Researcher: The target is a bacterial Cro/CI family transcriptional regulator: MPIIVKLDVMLSMRKMKSKDLAAAVGITEQNLSLLKSGKVKGVRFDTLEAICRELGCQPGDLLGYQPK

The starting binder is a nanobody, numbered sequentially rather than by an antibody scheme: QVQLVESGGGLVQPGGSLRLSCVASGFTDSSDSGRWMGWFRQAPGKEREGLSRIHIYNSESTSYSDSVKGRFTISRDNAKNTVYLQMNSLKPEDTAVYYCARLRFSSGSVSNALYWGQGTQVTVSS

The two are predicted to dock like this:
């Protein structure tokens, strides 16, 4: 998968638990887990914005591109 | 033993400036899920309203209410565990008790506050 998700790194840097982020954003822990593992077909921009707001970061901190 | 202490309030003329400080103590990362600090105010006979918020791990992550945007600036000094509110171009309508709060999430709602300070009075009058 050429798009990589760095959500685990940001959660660690912000000392924030996955369940707390899921609650803050208003998504299930299951959906957040799928996003963390990169097993999603996409993410809504409003969900991405909420994650960035809660973690105090930019979309580029959460997403990367690595061709292979 | 969580404590938030505001200071810097007072009497100022319209168009003047004040800087409020909020010193936080007794917080730990493991016992506290709040990652935001914010400023609120309450004028006599009005509901407490959110003014500004800052992420405690990224001082560039800030938010402002429309009523204060462009006039008030929130900032944080990590070394002193202190959050500031620089208030410029003050108006009589800014007269209120100002509170700092630790917030669970990024929302500026009063219901999002985990801990409150005691408040500091700001009076803007000619």
């Amino acid at each position: 998968m050429p798009i990589i998700v760095k959500l685990d790194v940001m959660l660690s840097m912000r000392k924030m638990k996955s369940k707390d982020l899921a609650a803050a954003v208003g998504i299930t822990e299951q959906n957040l887990s799928l996003l963390k593992s990169g097993k999603v077909k996409g993410v809504r921009f409003d969900t991405l914005e909420a994650i960035c707001r809660e973690l105090g970061c930019q979309p580029g901190d959460l997403l990367g591109y690595q061709p292979k | 033993q969580v404590q938030l202490v505001e200071s810097g309030g007072g009497l100022v003329q319209p168009g003047g400036s004040l800087r409020l400080s909020c010193v936080a103590s007794g917080f730990t990362d493991s016992s506290d899920s709040g990652r935001w600090m914010g400023w609120f105010r309450q004028a006599p006979g009005k509901e407490r309203e959110g003014l500004s918020r800052i992420h405690i791990y990224n001082s560039e992550s800030t938010s402002y209410s429309d009523s204060v945007k462009g006039r008030f600036t929130i900032s944080r000094d990590n070394a002193k565990n202190t959050v500031y509110l620089q208030m410029n171009s003050l108006k009589p309508e800014d007269t209120a008790v100002y509170y700092c709060a630790r917030l669970r999430f990024s929302s500026g709602s009063v219901s999002n506050a985990l801990y409150w300070g005691q408040g500091t009075q700001v009076t803007v009058s000619s």

Which part of the target is the site?

Modeller: It comprises the target's helical residues M13, R14, D20, A23, A24 and C52 to L55, plus loop residues K15 to K17 and G56 to Q58. All structures and binding effects here are predicted, not measured.

Researcher: What does H55L do in the binder's CDR2 loop?

Modeller: The starting design, our reference until a mutant outranks it, has no reliable pose, so the partners of H55 are unknown. The mutant ranks lower. It has no reliable pose either; losing histidine's polar ring may be the cost.

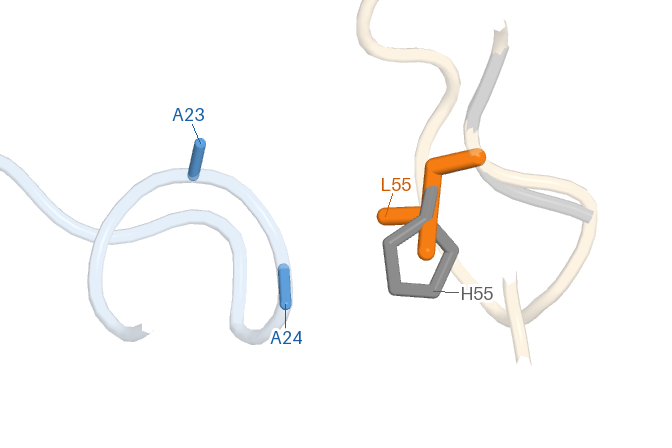
H55L near target A23 and A24, with the old binder laid onto the new pose, the old side chain gray, the new one orange and target residues blue. Each close-up shows one of several predicted models, with close polar atoms joined by dashes; the discussion ignores those that don't recur across predictions.

Researcher: And S61T+S106T, in CDR2 and CDR3?

Modeller: Neither serine has known contacts. Computed binding goes down. Threonine keeps the hydroxyl and adds a methyl branch, but the pose stays uncertain, and either mutation could be responsible.

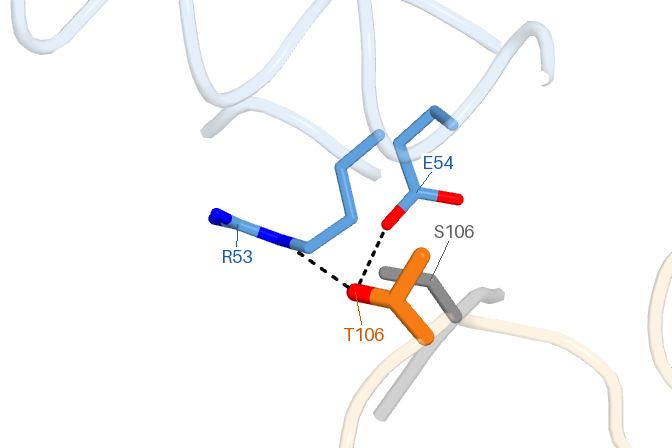
S106T beside target R53 and E54.

Researcher: What about H55I+S106Q?

Modeller: This puts a branched hydrocarbon in CDR2 and a longer amide in CDR3, and the predicted effect is negative. With neither design firmly placed, contacts cannot explain it.

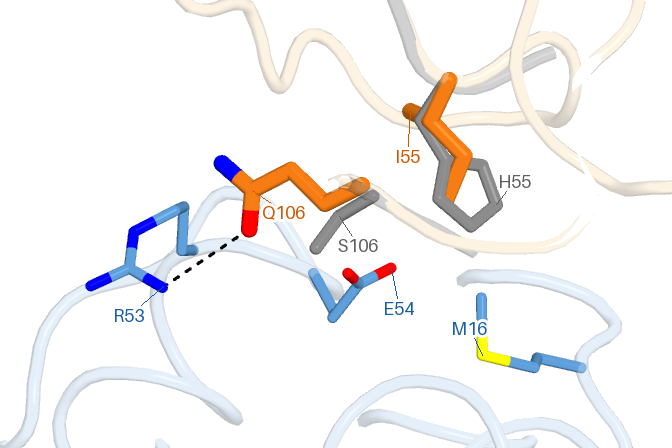
H55I+S106Q near target M16, R53 and E54, with the old binder laid onto the new pose.

Researcher: How does H55Y compare?

Modeller: It trades histidine's ring for a larger one and is predicted to bind more weakly. Placement remains doubtful, but aromatic character alone seems insufficient here.

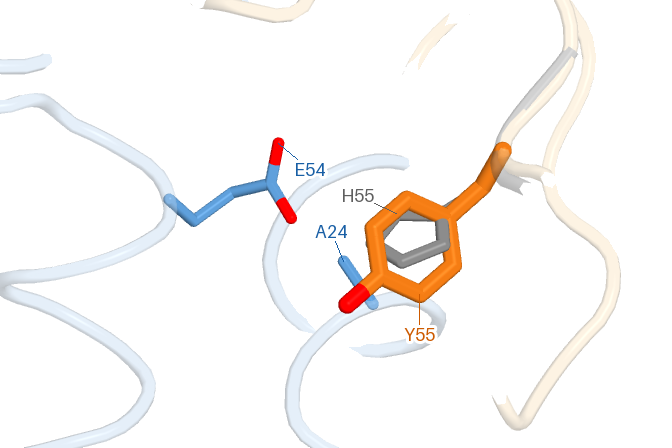
H55Y near target A24 and E54, with the old binder superimposed on the new pose.

Researcher: And Y57I, further along CDR2?

Modeller: The tyrosine has no assignable partners in the reference. The mutation is predicted to be harmless, ranking about the same, and is not carried forward. The pose is still unresolved, though the ring appears dispensable in this background.

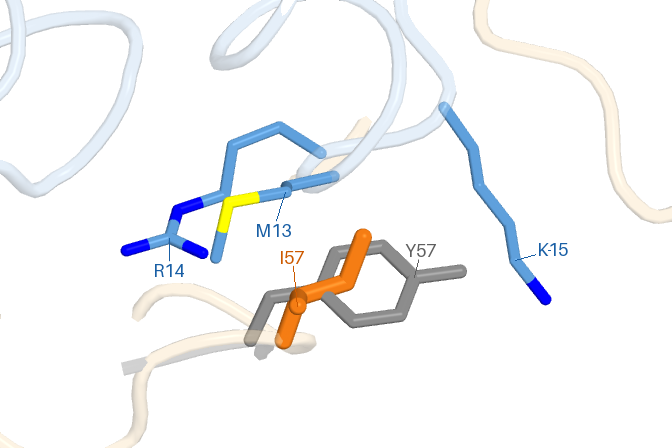
Y57I beside target M13, R14 and K15.

Researcher: What happens with H55N?

Modeller: A small amide replaces the ring, and computed binding goes down, again without a dependable pose. Since leucine, tyrosine and asparagine all fall short, I infer that histidine's combination of shape and hydrogen bonding matters.

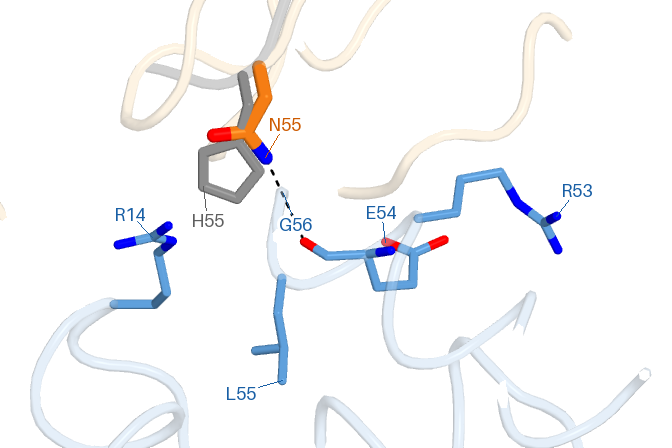
H55N among target R14, R53, E54, L55 and G56.

Researcher: What does F105R do in CDR3?

Modeller: What the phenylalanine touches is unclear. The mutation is predicted to be harmful. A flexible, charged chain may substitute poorly for a hydrophobic ring, though there is no trustworthy pose to check that against.

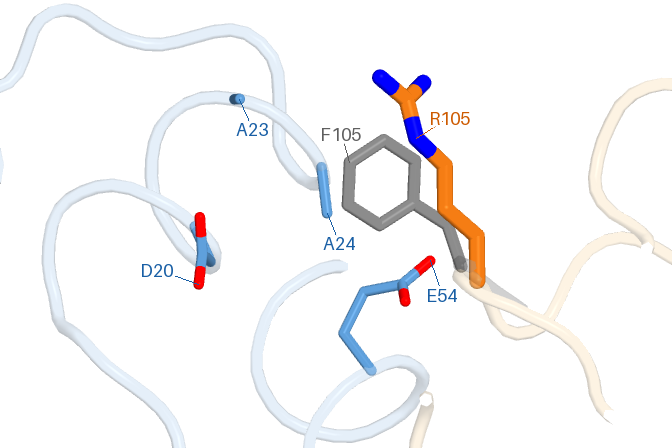
F105R near target D20, A23, A24 and E54.

Researcher: And R35G, in CDR1?

Modeller: The arginine's partners are likewise unknown. Computed binding is about unchanged, so the reference stays. G35 makes no consistent contact with the target, and the tie suggests that arginine offers little net benefit.

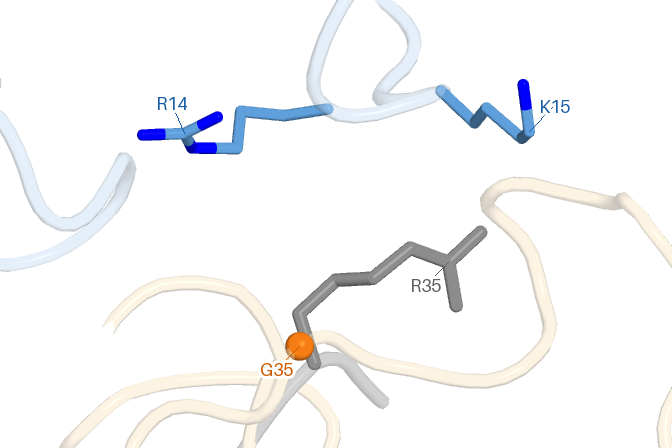
R35G beside target R14 and K15.

Researcher: How does N58E+S106Y fare?

Modeller: It adds a negative charge to CDR2 and a bulky ring to CDR3, replacing small polar residues with undetermined contacts. It ranks lower. The binder's position remains unsettled, and I cannot separate charge from bulk.

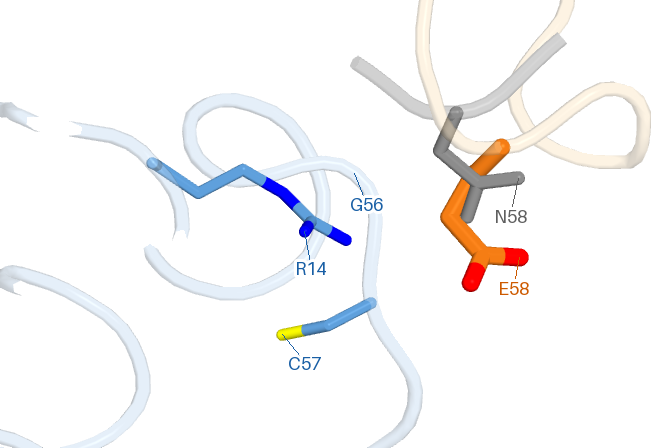
N58E near target R14, G56 and C57.

Researcher: And S33R+S106I?

Modeller: These serines, in CDR1 and CDR3, also lack known partners. The mutant is predicted to bind more weakly and cannot be placed reliably. Every replacement of S106 so far accompanies a drop, but always alongside another mutation.

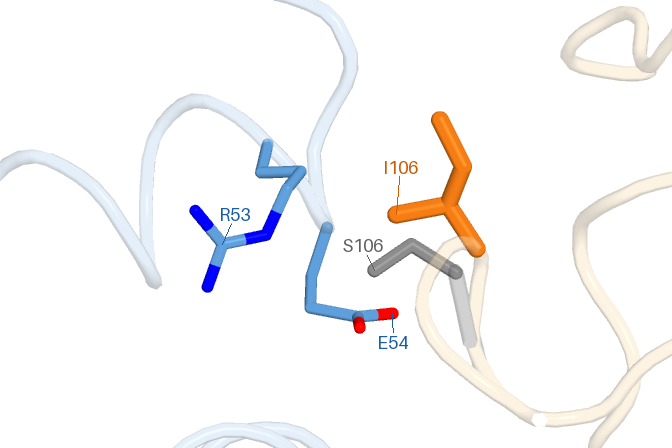
S106I beside target R53 and E54.

Researcher: What about S61F+S107W?

Modeller: Two serines with unknown contacts, in CDR2 and CDR3, become aromatic. The mutant ranks higher and becomes the reference. There is now a credible pose: binder F61 lies against target R53, G56 and C57, and binder W107 against target A24. Broad rings can cover an arginine's side chain, exposed backbone or an alanine's methyl group, so they plausibly anchor both loops. Neither mutation can take the credit alone.

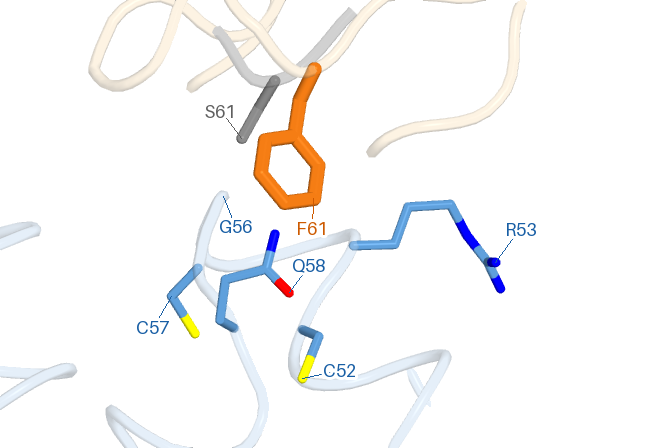
S61F among target C52, R53, G56, C57 and Q58.

Researcher: With those in place, what does N58G do?

Modeller: Binder N58 rests on target G56 and hydrogen bonds to its backbone. The predicted effect is negative. G58 only grazes target R14 and G56, binder H55 loses its hydrogen bond and packing with target L55, and binder F61 leaves target C57. Binder S31 and S59 gain hydrogen bonds to the backbone of target K17 and G56 respectively, and binder D32 forms a salt bridge with K17. Those gains apparently cannot make up for a less well supported CDR2.

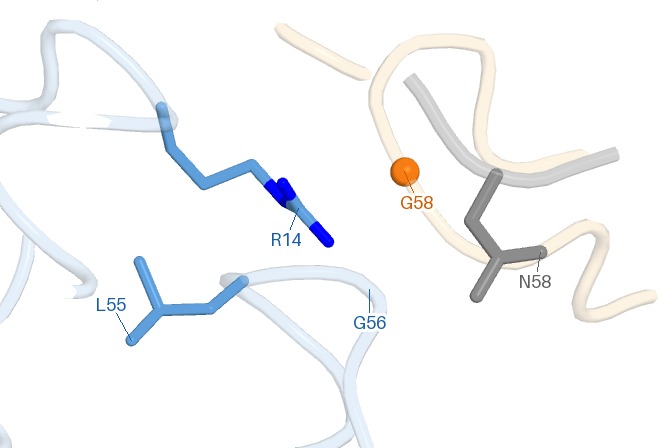
N58G near target R14, L55 and G56.

Researcher: And Y57W+W107L?

Modeller: Binder Y57 leans on target R14, and binder W107 on target A24. Computed binding goes down. W57 still meets R14, but L107 has no lasting target contact, and binder H55 loses its hydrogen bond to the backbone of target L55. Leucine may be too short to reach A24, although the larger ring at 57 could also contribute.

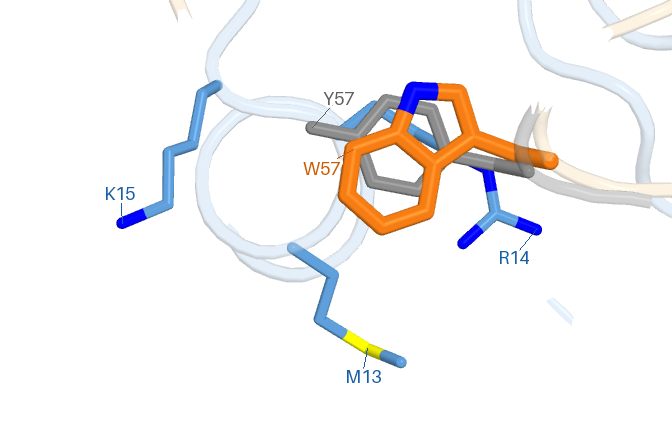
Y57W beside target M13, R14 and K15.

Researcher: What happens with F105Y?

Modeller: Binder F105 sits against target A24. The mutant is predicted to bind more tightly and becomes the reference. Y105 keeps that contact, while binder R35 gains packing against target K15. Tyrosine preserves the ring and adds a hydroxyl, which may suit a small hydrophobic patch with charged neighbours, though no new hydrogen bond appears to support that reading.

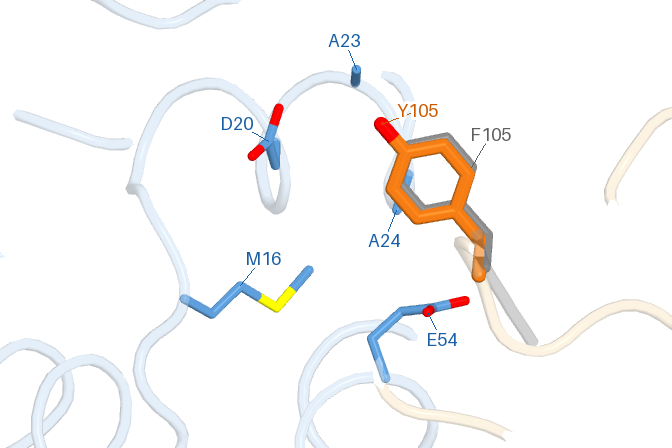
F105Y among target M16, D20, A23, A24 and E54.

Researcher: How about N58M+F61I?

Modeller: Binder N58 touches target G56 and bonds to its backbone, while binder F61 covers target R53, G56 and C57. The pair is predicted to be harmful. M58 stretches along target G56, C57 and Q58 without the hydrogen bond, and I61 reaches only R53 and G56. Binder H55 and S106 lose their hydrogen bonds to target L55 and R53 respectively, and binder R35 its packing on target K15. Methionine's wider contact seems a poor exchange for the polar links and the ring, but the mutations' effects cannot be separated.

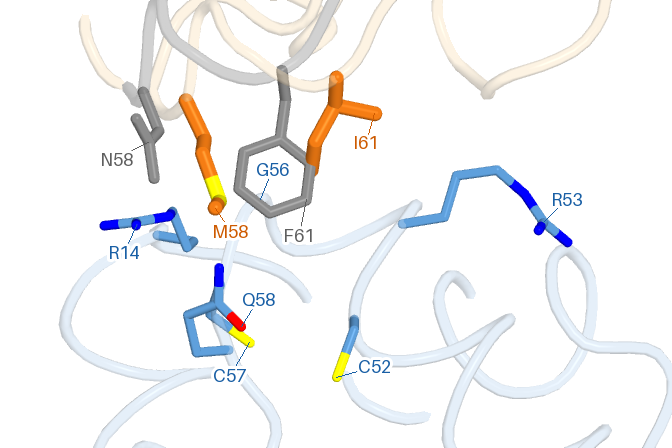
N58M+F61I near target R14, C52, R53, G56, C57 and Q58.

Researcher: And Y105H?

Modeller: Binder Y105 rests against target A24. This mutant ranks lower. H105 still touches A24, and binder R35 even gains contact with target M16, so the contacts do not explain the drop. Together with the arginine result, it suggests a preference for a larger, more hydrophobic ring than histidine's.

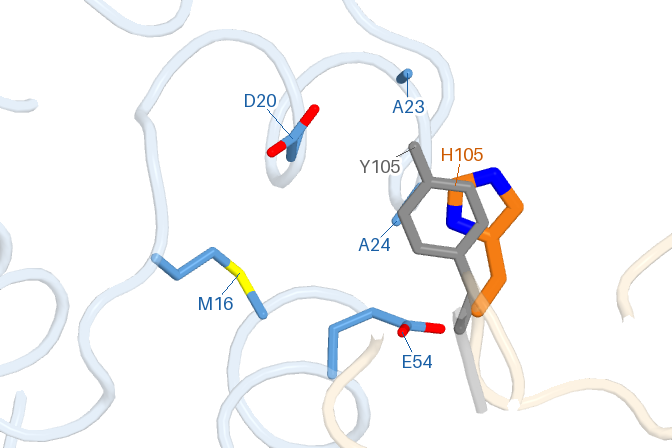
Y105H among target M16, D20, A23, A24 and E54.

Researcher: What does F61H do?

Modeller: Binder F61 spans target R53, G56 and C57. Computed binding goes down sharply. H61 keeps G56 and C57 and adds a hydrogen bond to the C57 backbone, but no longer lies against R53. I infer that nonpolar coverage reaching that arginine is worth much more than the new bond, which must compete with water.

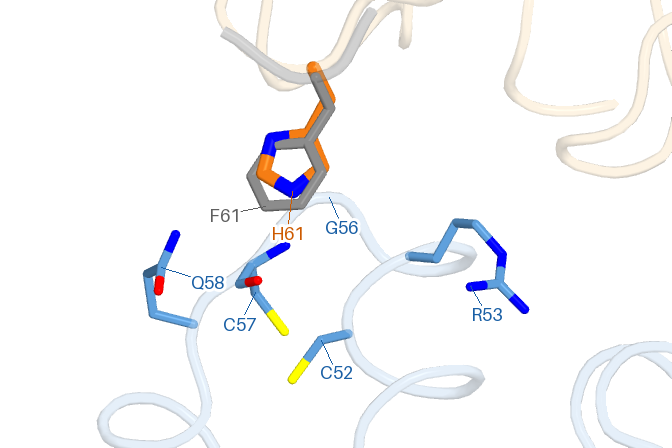
F61H among target C52, R53, G56, C57 and Q58.

Researcher: And R35L?

Modeller: Binder R35 hydrogen bonds to the backbone of target R14 and K15 and lies against K15. The predicted effect is positive, making this the reference. L35 gives up those bonds and settles against target M16. Binder S30 replaces binder D29 against target K15, and binder S31 gains hydrogen bonds to the backbone of target K15 and K17. Leucine probably suits the methionine while removing a positive charge from a basic stretch of the target. Binder H55 loses its bond to target L55 here too, so that bond seems dispensable.

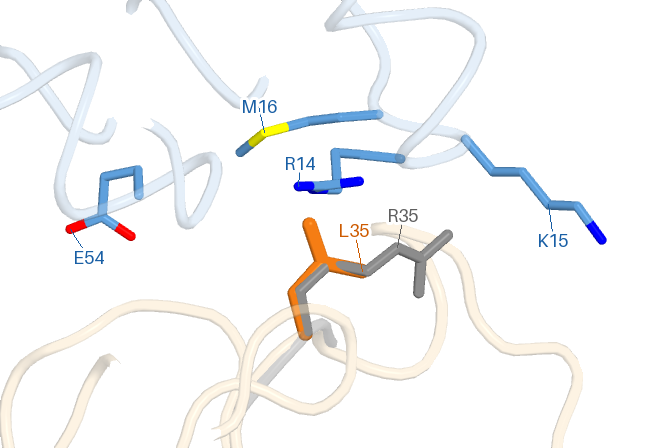
R35L near target R14, K15, M16 and E54.

Researcher: Which design ranks highest overall?

Modeller: The one carrying R35L+S61F+F105Y+S107W. It ranks far higher than the start, with moderate confidence in its predicted interface. Its sequence is: QVQLVESGGGLVQPGGSLRLSCVASGFTDSSDSGLWMGWFRQAPGKEREGLSRIHIYNSEFTSYSDSVKGRFTISRDNAKNTVYLQMNSLKPEDTAVYYCARLRYSWGSVSNALYWGQGTQVTVSS

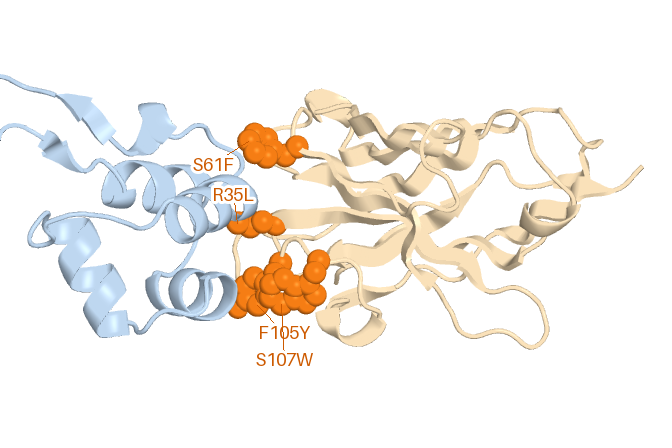
The whole final complex, with the target pale blue, the binder pale orange and the side chains of R35L+S61F+F105Y+S107W as orange spheres.

Researcher: So what does this target want from a binder?

Modeller: The predictions favor hydrophobic packing framed by hydrogen bonds. For packing, they favor phenylalanine at binder position 61 across target R53, G56 and C57, tyrosine at 105 against target D20 and A24, and leucine at 35 against target M16. Tryptophan at 107 also covers A24, though its evidence comes only from paired mutations. Binder W36 and Y57 add packing on target R53 and R14 respectively.

On the polar side, they favor keeping binder H55, which bonds to the backbone of target E54 and G56, and binder N58, which also bonds to G56. Binder S106 bonds to target R53 and E54 and probably should stay small and polar. In CDR1, S31 bonds to target K15, K17 and D20, and D32 pairs with target K17, although it sits near the like charge of target D20.

The predictions argue against histidine at 61 above all, and against histidine or arginine at 105, glycine at 58, and leucine, tyrosine or asparagine at 55. They also caution against giving up a ring's packing just to gain a hydrogen bond.